# A minibinder interface with anthranilate 1,2-dioxygenase

The target was the small subunit of anthranilate 1,2-dioxygenase from Morganellaceae.

Target sequence: MDDYKIWFTINRLYSLYNKNLDSKILDNWASYFTDDCIYRITSKQNIDNGWDLCFVFCEGKKMLIDRASALSGSIYFRDRVQQRITSNILLTKLEHCGEKILANTETIFTIHESICGQENKLLISGITKDIIEYKSGTALFKERLCICTADIITDSIVYPI

Starting binder: MSRKTIEKRVETIEELIEELRKAARESDNIDSVRLIVYNANGEILGIPDFGFSGISSKQAIRRVLDYVERAFRGQPRVASIKLIIREREN

Every structure and effect described here came from a computational prediction of the interface, and none was measured.

## Strand 3 and helix 2 of the binder

Trial 1 made the binder mutations D49P/A71I, and predicted binding was reduced. In the starting design, which remained the baseline, D49 on strand 3 formed backbone hydrogen bonds with target F57 and E59, while A71 on helix 2 rested against target D52. The variant could not be placed reliably on the target. Proline lacks a backbone NH and may have disrupted the strand pairing, but either mutation could have been responsible.

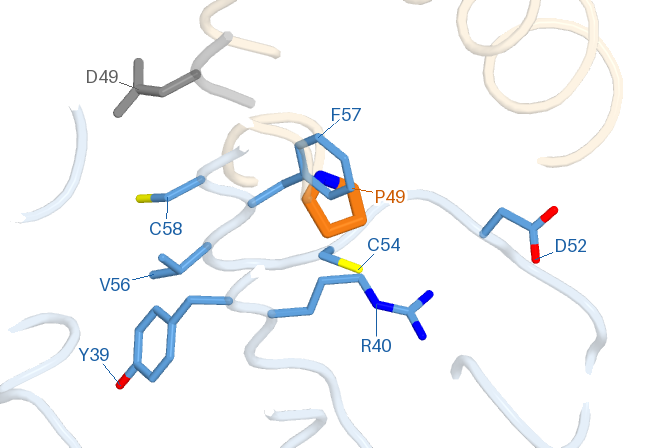
D49P overlaid on the baseline pose, with the old side chain in gray, the new one in orange, and target residues including V56, F57 and C58 in blue. These views use one predicted model apiece and draw its polar contacts as dashes; some don't hold up in repeat predictions, and the text doesn't count them.

Trial 2, F50M/R70Y, was predicted to destabilize the complex. The binder's F50 had lain against target F57 and E59, whereas its R70 only grazed target D52. No dependable binding arrangement emerged. Trading a flat ring for a flexible chain may have loosened the packing, although the new tyrosine could also have contributed.

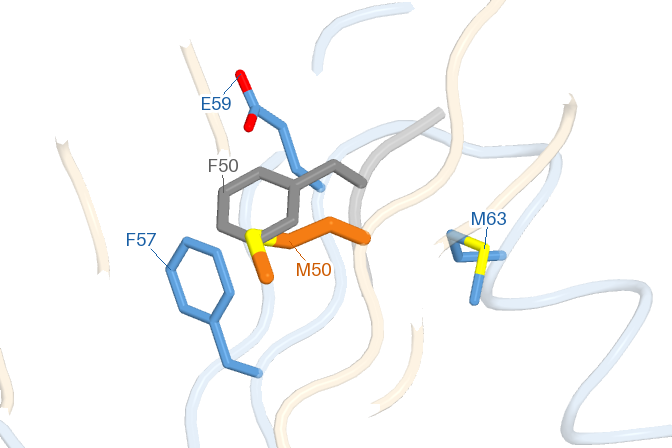
F50M with target F57, E59 and M63.

For F50M/A71N, in trial 3, the predicted effect was negative. This pair altered both the strand's contact with target F57 and the helix's contact with target D52. The binder's position became uncertain, so there were no new contacts to show which change mattered.

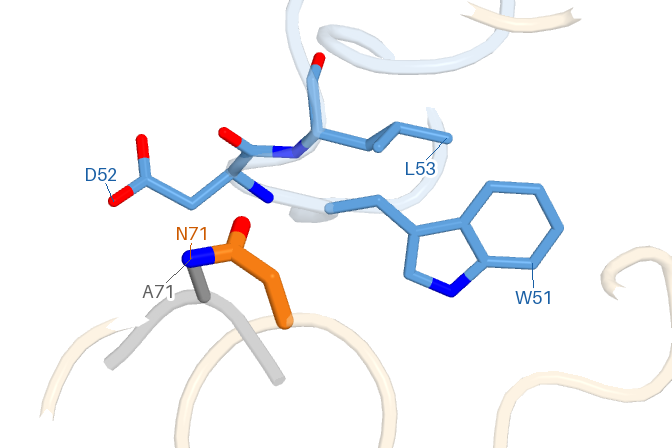
A71N with target W51, D52 and L53.

Trial 4 introduced D49E, which left predicted binding essentially unchanged and was not kept. Like aspartate, glutamate paired through its backbone with the target strand, touched target C58 and M63, and formed a salt bridge with target R67. The site apparently had room for an extra methylene group on an acidic side chain.

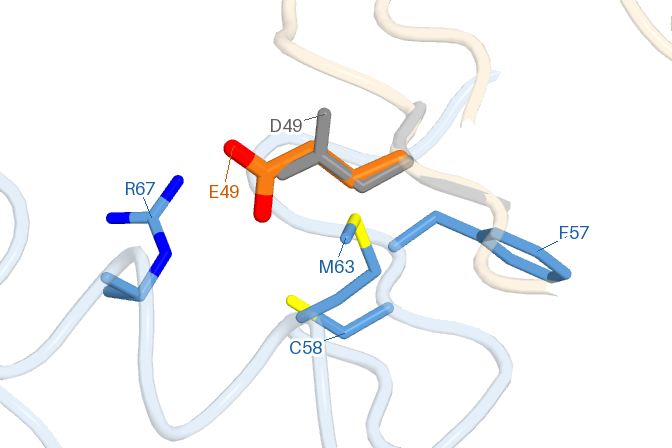
D49E with target F57, C58, M63 and R67.

A71M, tested alone in trial 5, was expected to hurt. Alanine's methyl group had sat against target D52, and with methionine the model found no convincing complex. A long side chain may have been hard to fit where the helix approached this target loop.

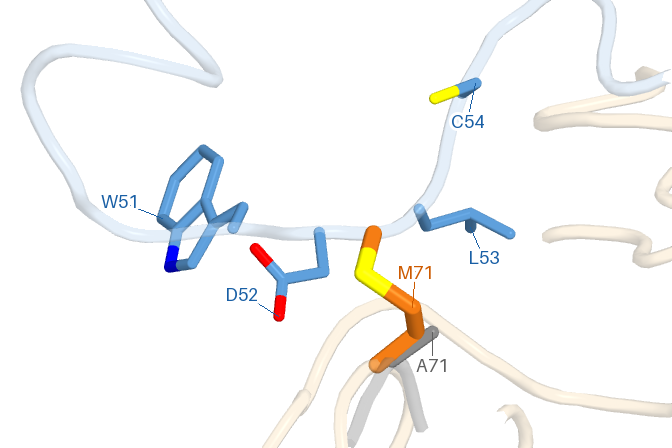
A71M overlaid on the baseline pose, with target W51, D52, L53 and C54.

In trial 6, D49I/A71M reduced predicted binding. Isoleucine could not supply aspartate's salt bridge to target R67, and the variant had no trustworthy placement. Because A71M was unfavorable alone, the result said little about isoleucine itself.

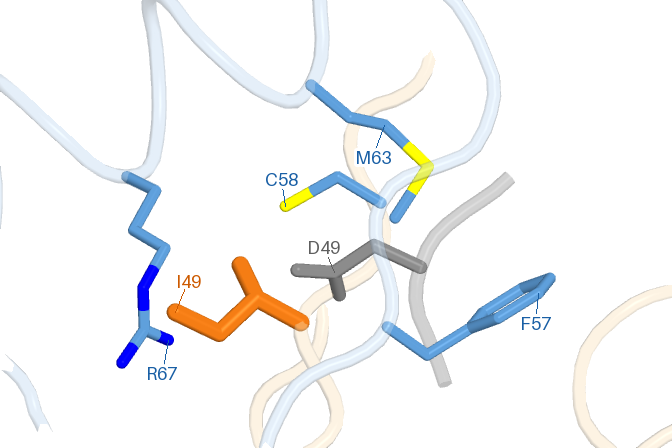
D49I with target F57, C58, M63 and R67.

Trial 7 combined D31Y/D49F, with a negative predicted effect. The binder's D31, on strand 2, had formed a salt bridge with target K62, as its D49 had with target R67. Aromatic replacements removed both charges and left the binding mode unresolved. Their separate costs could not be read from this pair.

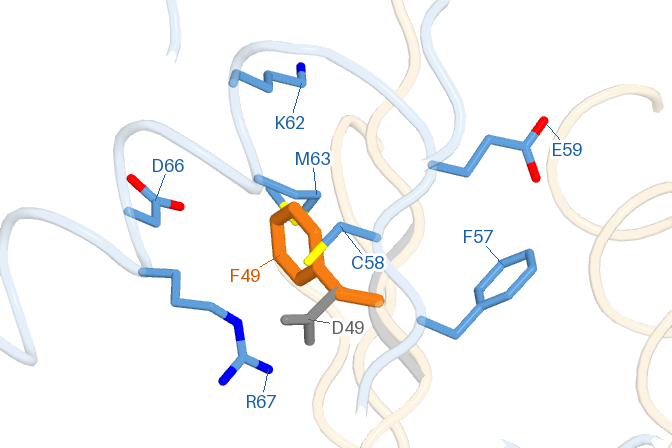
D49F overlaid on the baseline pose, with target residues including K62, M63 and R67.

Trial 8 isolated D49F, which was predicted to destabilize the complex. Again the binder could not be positioned with confidence, even with its D31 intact. A bulky, nonpolar ring seemed a poor substitute for a carboxylate near target R67.

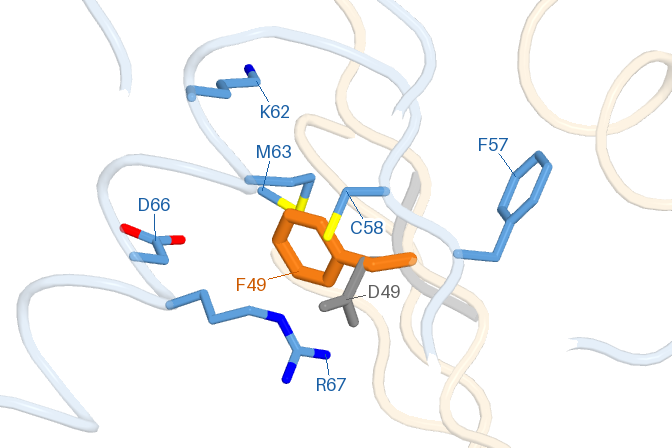
D49F overlaid on the baseline pose, with target residues including C58, M63, D66 and R67.

## The helix facing target F57 and D52

With Y67H, in trial 9, predicted binding stayed about the same, and the baseline was retained. Histidine leaned against target F57 as tyrosine had, suggesting that a smaller aromatic ring could serve here. Elsewhere, the hydrogen bond from binder R77 to target N46 disappeared without an evident net penalty.

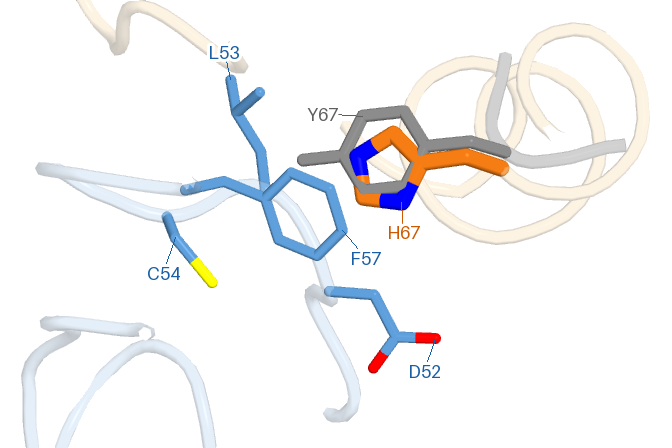
Y67H with target D52, L53, C54 and F57.

Trial 10 tested Y67Q, and this mutation was expected to hurt. Glutamine offered no ring to set against target F57, and no reliable complex was obtained. Since histidine is also polar and was tolerated, the missing flat aromatic surface was the likelier explanation.

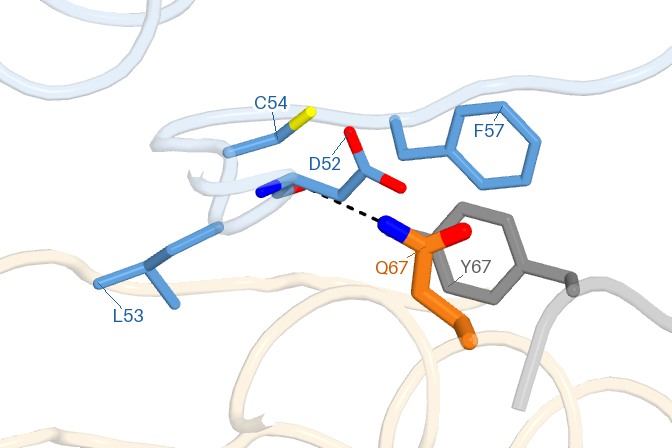
Y67Q with target D52, L53, C54 and F57.

Predicted binding fell with A71N alone in trial 11. Asparagine replaced the methyl group beside target D52, and the binder's placement became doubtful. Both a polar and a nonpolar enlargement had now fared poorly at this position, which pointed to limited space.

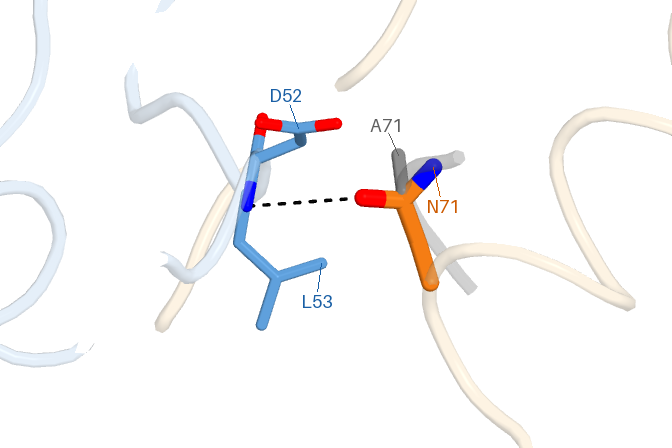
A71N with target D52 and L53.

## The loop beside target W51

Trial 12, Q75Y, had a roughly neutral predicted effect and was not carried forward. Glutamine in this binder loop had touched target W51. Tyrosine kept that contact, reached target L53 and N46, and hydrogen-bonded to the latter. Meanwhile, binder L45 lost its contact with target L53, and binder R77 lost its hydrogen bond to target N46. The gains and losses may have cancelled.

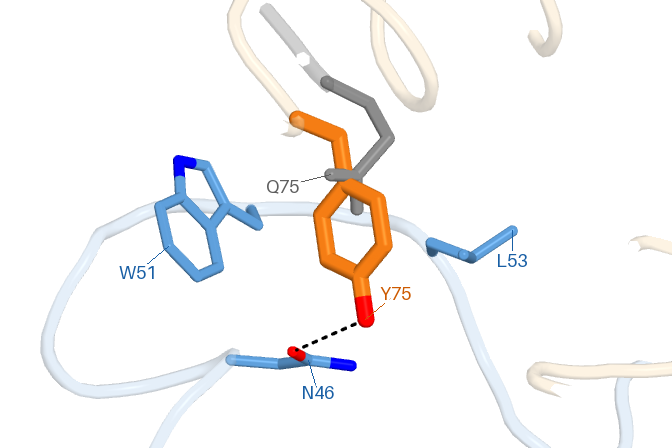
Q75Y with target N46, W51 and L53.

Trial 13, Q75D, improved predicted binding and became the baseline. Aspartate lay against target W51 just as glutamine had, so the local contacts did not explain the gain. Binder R70, however, now settled against target D52. The shorter, charged residue may have indirectly helped the neighboring helix meet the target loop.

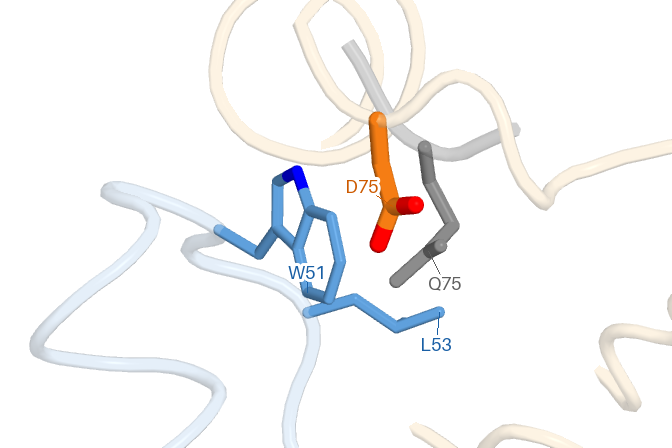
Q75D with target W51 and L53.

## Along the target strand and its preceding loop

Trial 14 added R63H/Y67F to the baseline, and the predicted effect was negative, so neither was kept. On helix 2, R63 had formed a salt bridge with target E59, and Y67 had contacted target F57. Histidine is shorter than arginine and mostly uncharged, while phenylalanine keeps tyrosine's ring but lacks its hydroxyl. Either loss could have mattered, and the modelled complex was too uncertain to distinguish them.

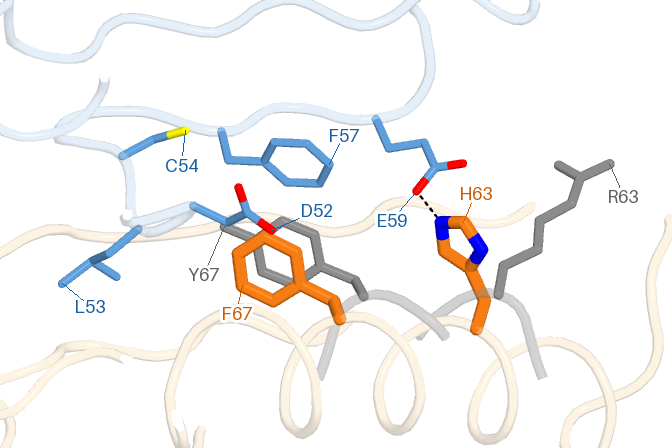
R63H/Y67F with target residues including C54, F57 and E59.

In trial 15, A24G/P48A was predicted to stabilize the complex greatly, and both mutations joined Q75D in the baseline. Binder position 24, on helix 1, had no persistent target contact before or after. On strand 3, P48 had touched target L53 and F57, and alanine retained only the latter contact.

New hydrogen bonds linked the backbones of binder I47 and target F57, binder Y67 and the backbone of target C54, and binder D31 and target K62. Binder D49 lost its contact with target C58, and binder R70 lost a salt bridge with target D52. Proline restricts backbone geometry, so its removal plausibly allowed more regular strand pairing. Neither mutation was tested alone, however, and the gain belonged to the pair.

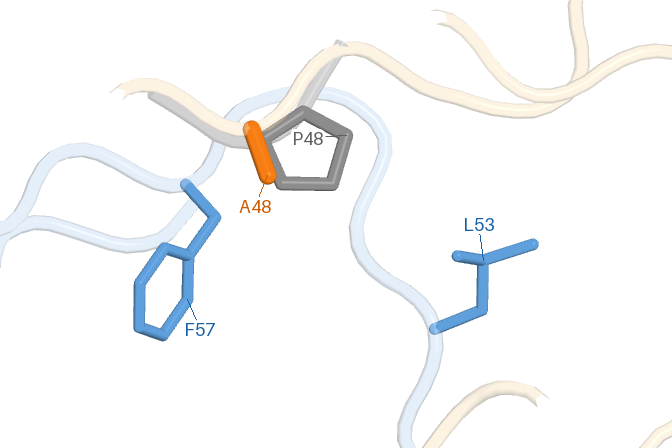
P48A with target L53 and F57.

D49V, in trial 16, sharply reduced predicted binding and was discarded. Valine preserved the backbone bonds to target F57 and E59 and the contact with target M63, and it also touched target C58. Target L53 gained binder A71 as a partner but lost binder L45. These shifts did not readily explain so large a drop. D49 showed no salt bridge to target R67 in this baseline, although its charge may still have suited the nearby basic residues.

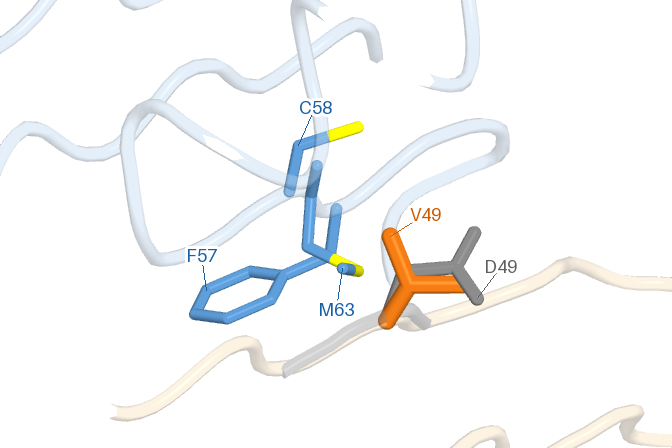
D49V with target F57, C58 and M63.

Trial 17 revisited D49F on the updated baseline, where it was expected to hurt and was not adopted. Phenylalanine kept the strand pairing and added a contact with target C58, while binder A71 reached target L53. The contacts showed no obvious defect. As with valine, extra nonpolar packing apparently failed to make up for the lost carboxylate.

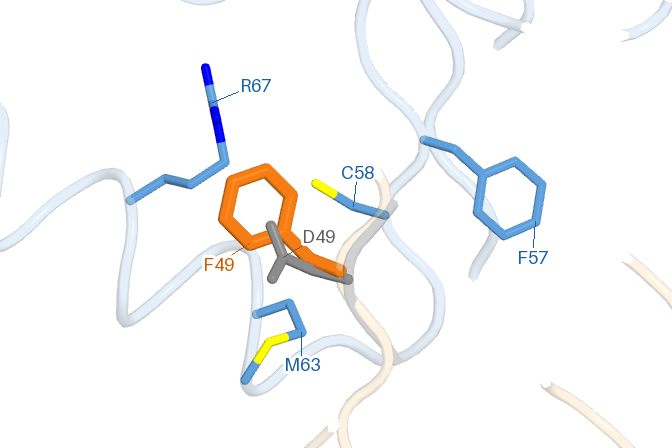
D49F with target F57, C58, M63 and R67.

Trial 18 introduced D75M/P76L, with a strongly negative predicted effect. Both original loop residues had rested on target W51. Methionine kept that contact and extended to target L53, but leucine made no lasting contact. Binder L45 and F72 both lost target L53, and binder A71 switched from target D52 to target L53. Methionine may have displaced its neighbors, or the loop may have needed proline's rigidity.

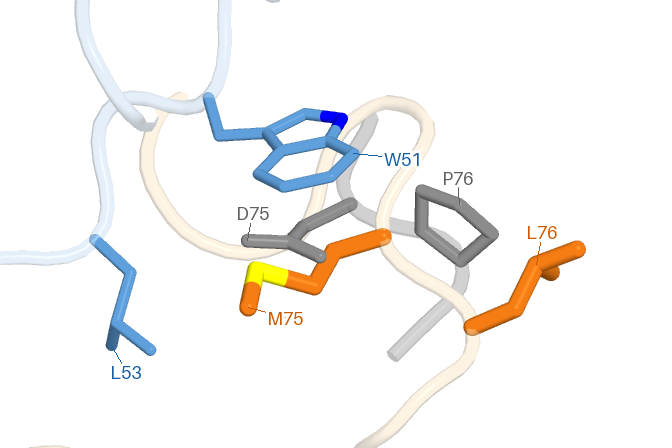
D75M/P76L with target W51 and L53.

## The interface as a whole

The best design was the baseline set in trial 15, carrying A24G/P48A/Q75D. Its predicted binding was far better than that of the start, and its interface was modelled with confidence.

Final binder: MSRKTIEKRVETIEELIEELRKAGRESDNIDSVRLIVYNANGEILGIADFGFSGISSKQAIRRVLDYVERAFRGDPRVASIKLIIREREN

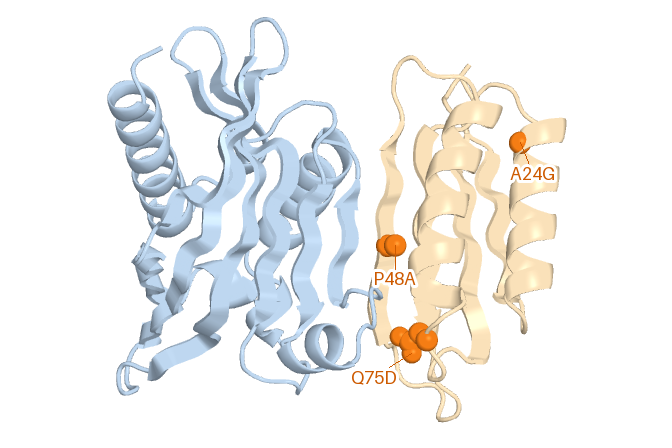
The final complex, with the target in pale blue, the binder in pale orange, and the side changes at A24G/P48A/Q75D as orange spheres.

The predictions favored a binder strand whose backbone, at positions 47, 49 and 51, paired with target F55, F57 and E59. Within that strand they preferred alanine to proline at 48, though only tested together with G24, and an acidic residue at 49. Salt bridges from binder D31 to target K62 and from binder R63 to target E59 flanked the pairing, and binder F50 covered target F57. None of these three binder residues was varied alone.

On helix 2, the predictions favored tyrosine or histidine at 67, against target F57, and a small alanine at 71, beside target D52. The binder's nonpolar V37, L45 and F72 gathered around target L53, while its D75, P76 and R77 met target W51, with aspartate the best residue tried at 75. The predictions argued against nonpolar side chains at binder position 49, larger ones at 71, loss of the ring at 67, and loop changes that disturbed the packing around target L53.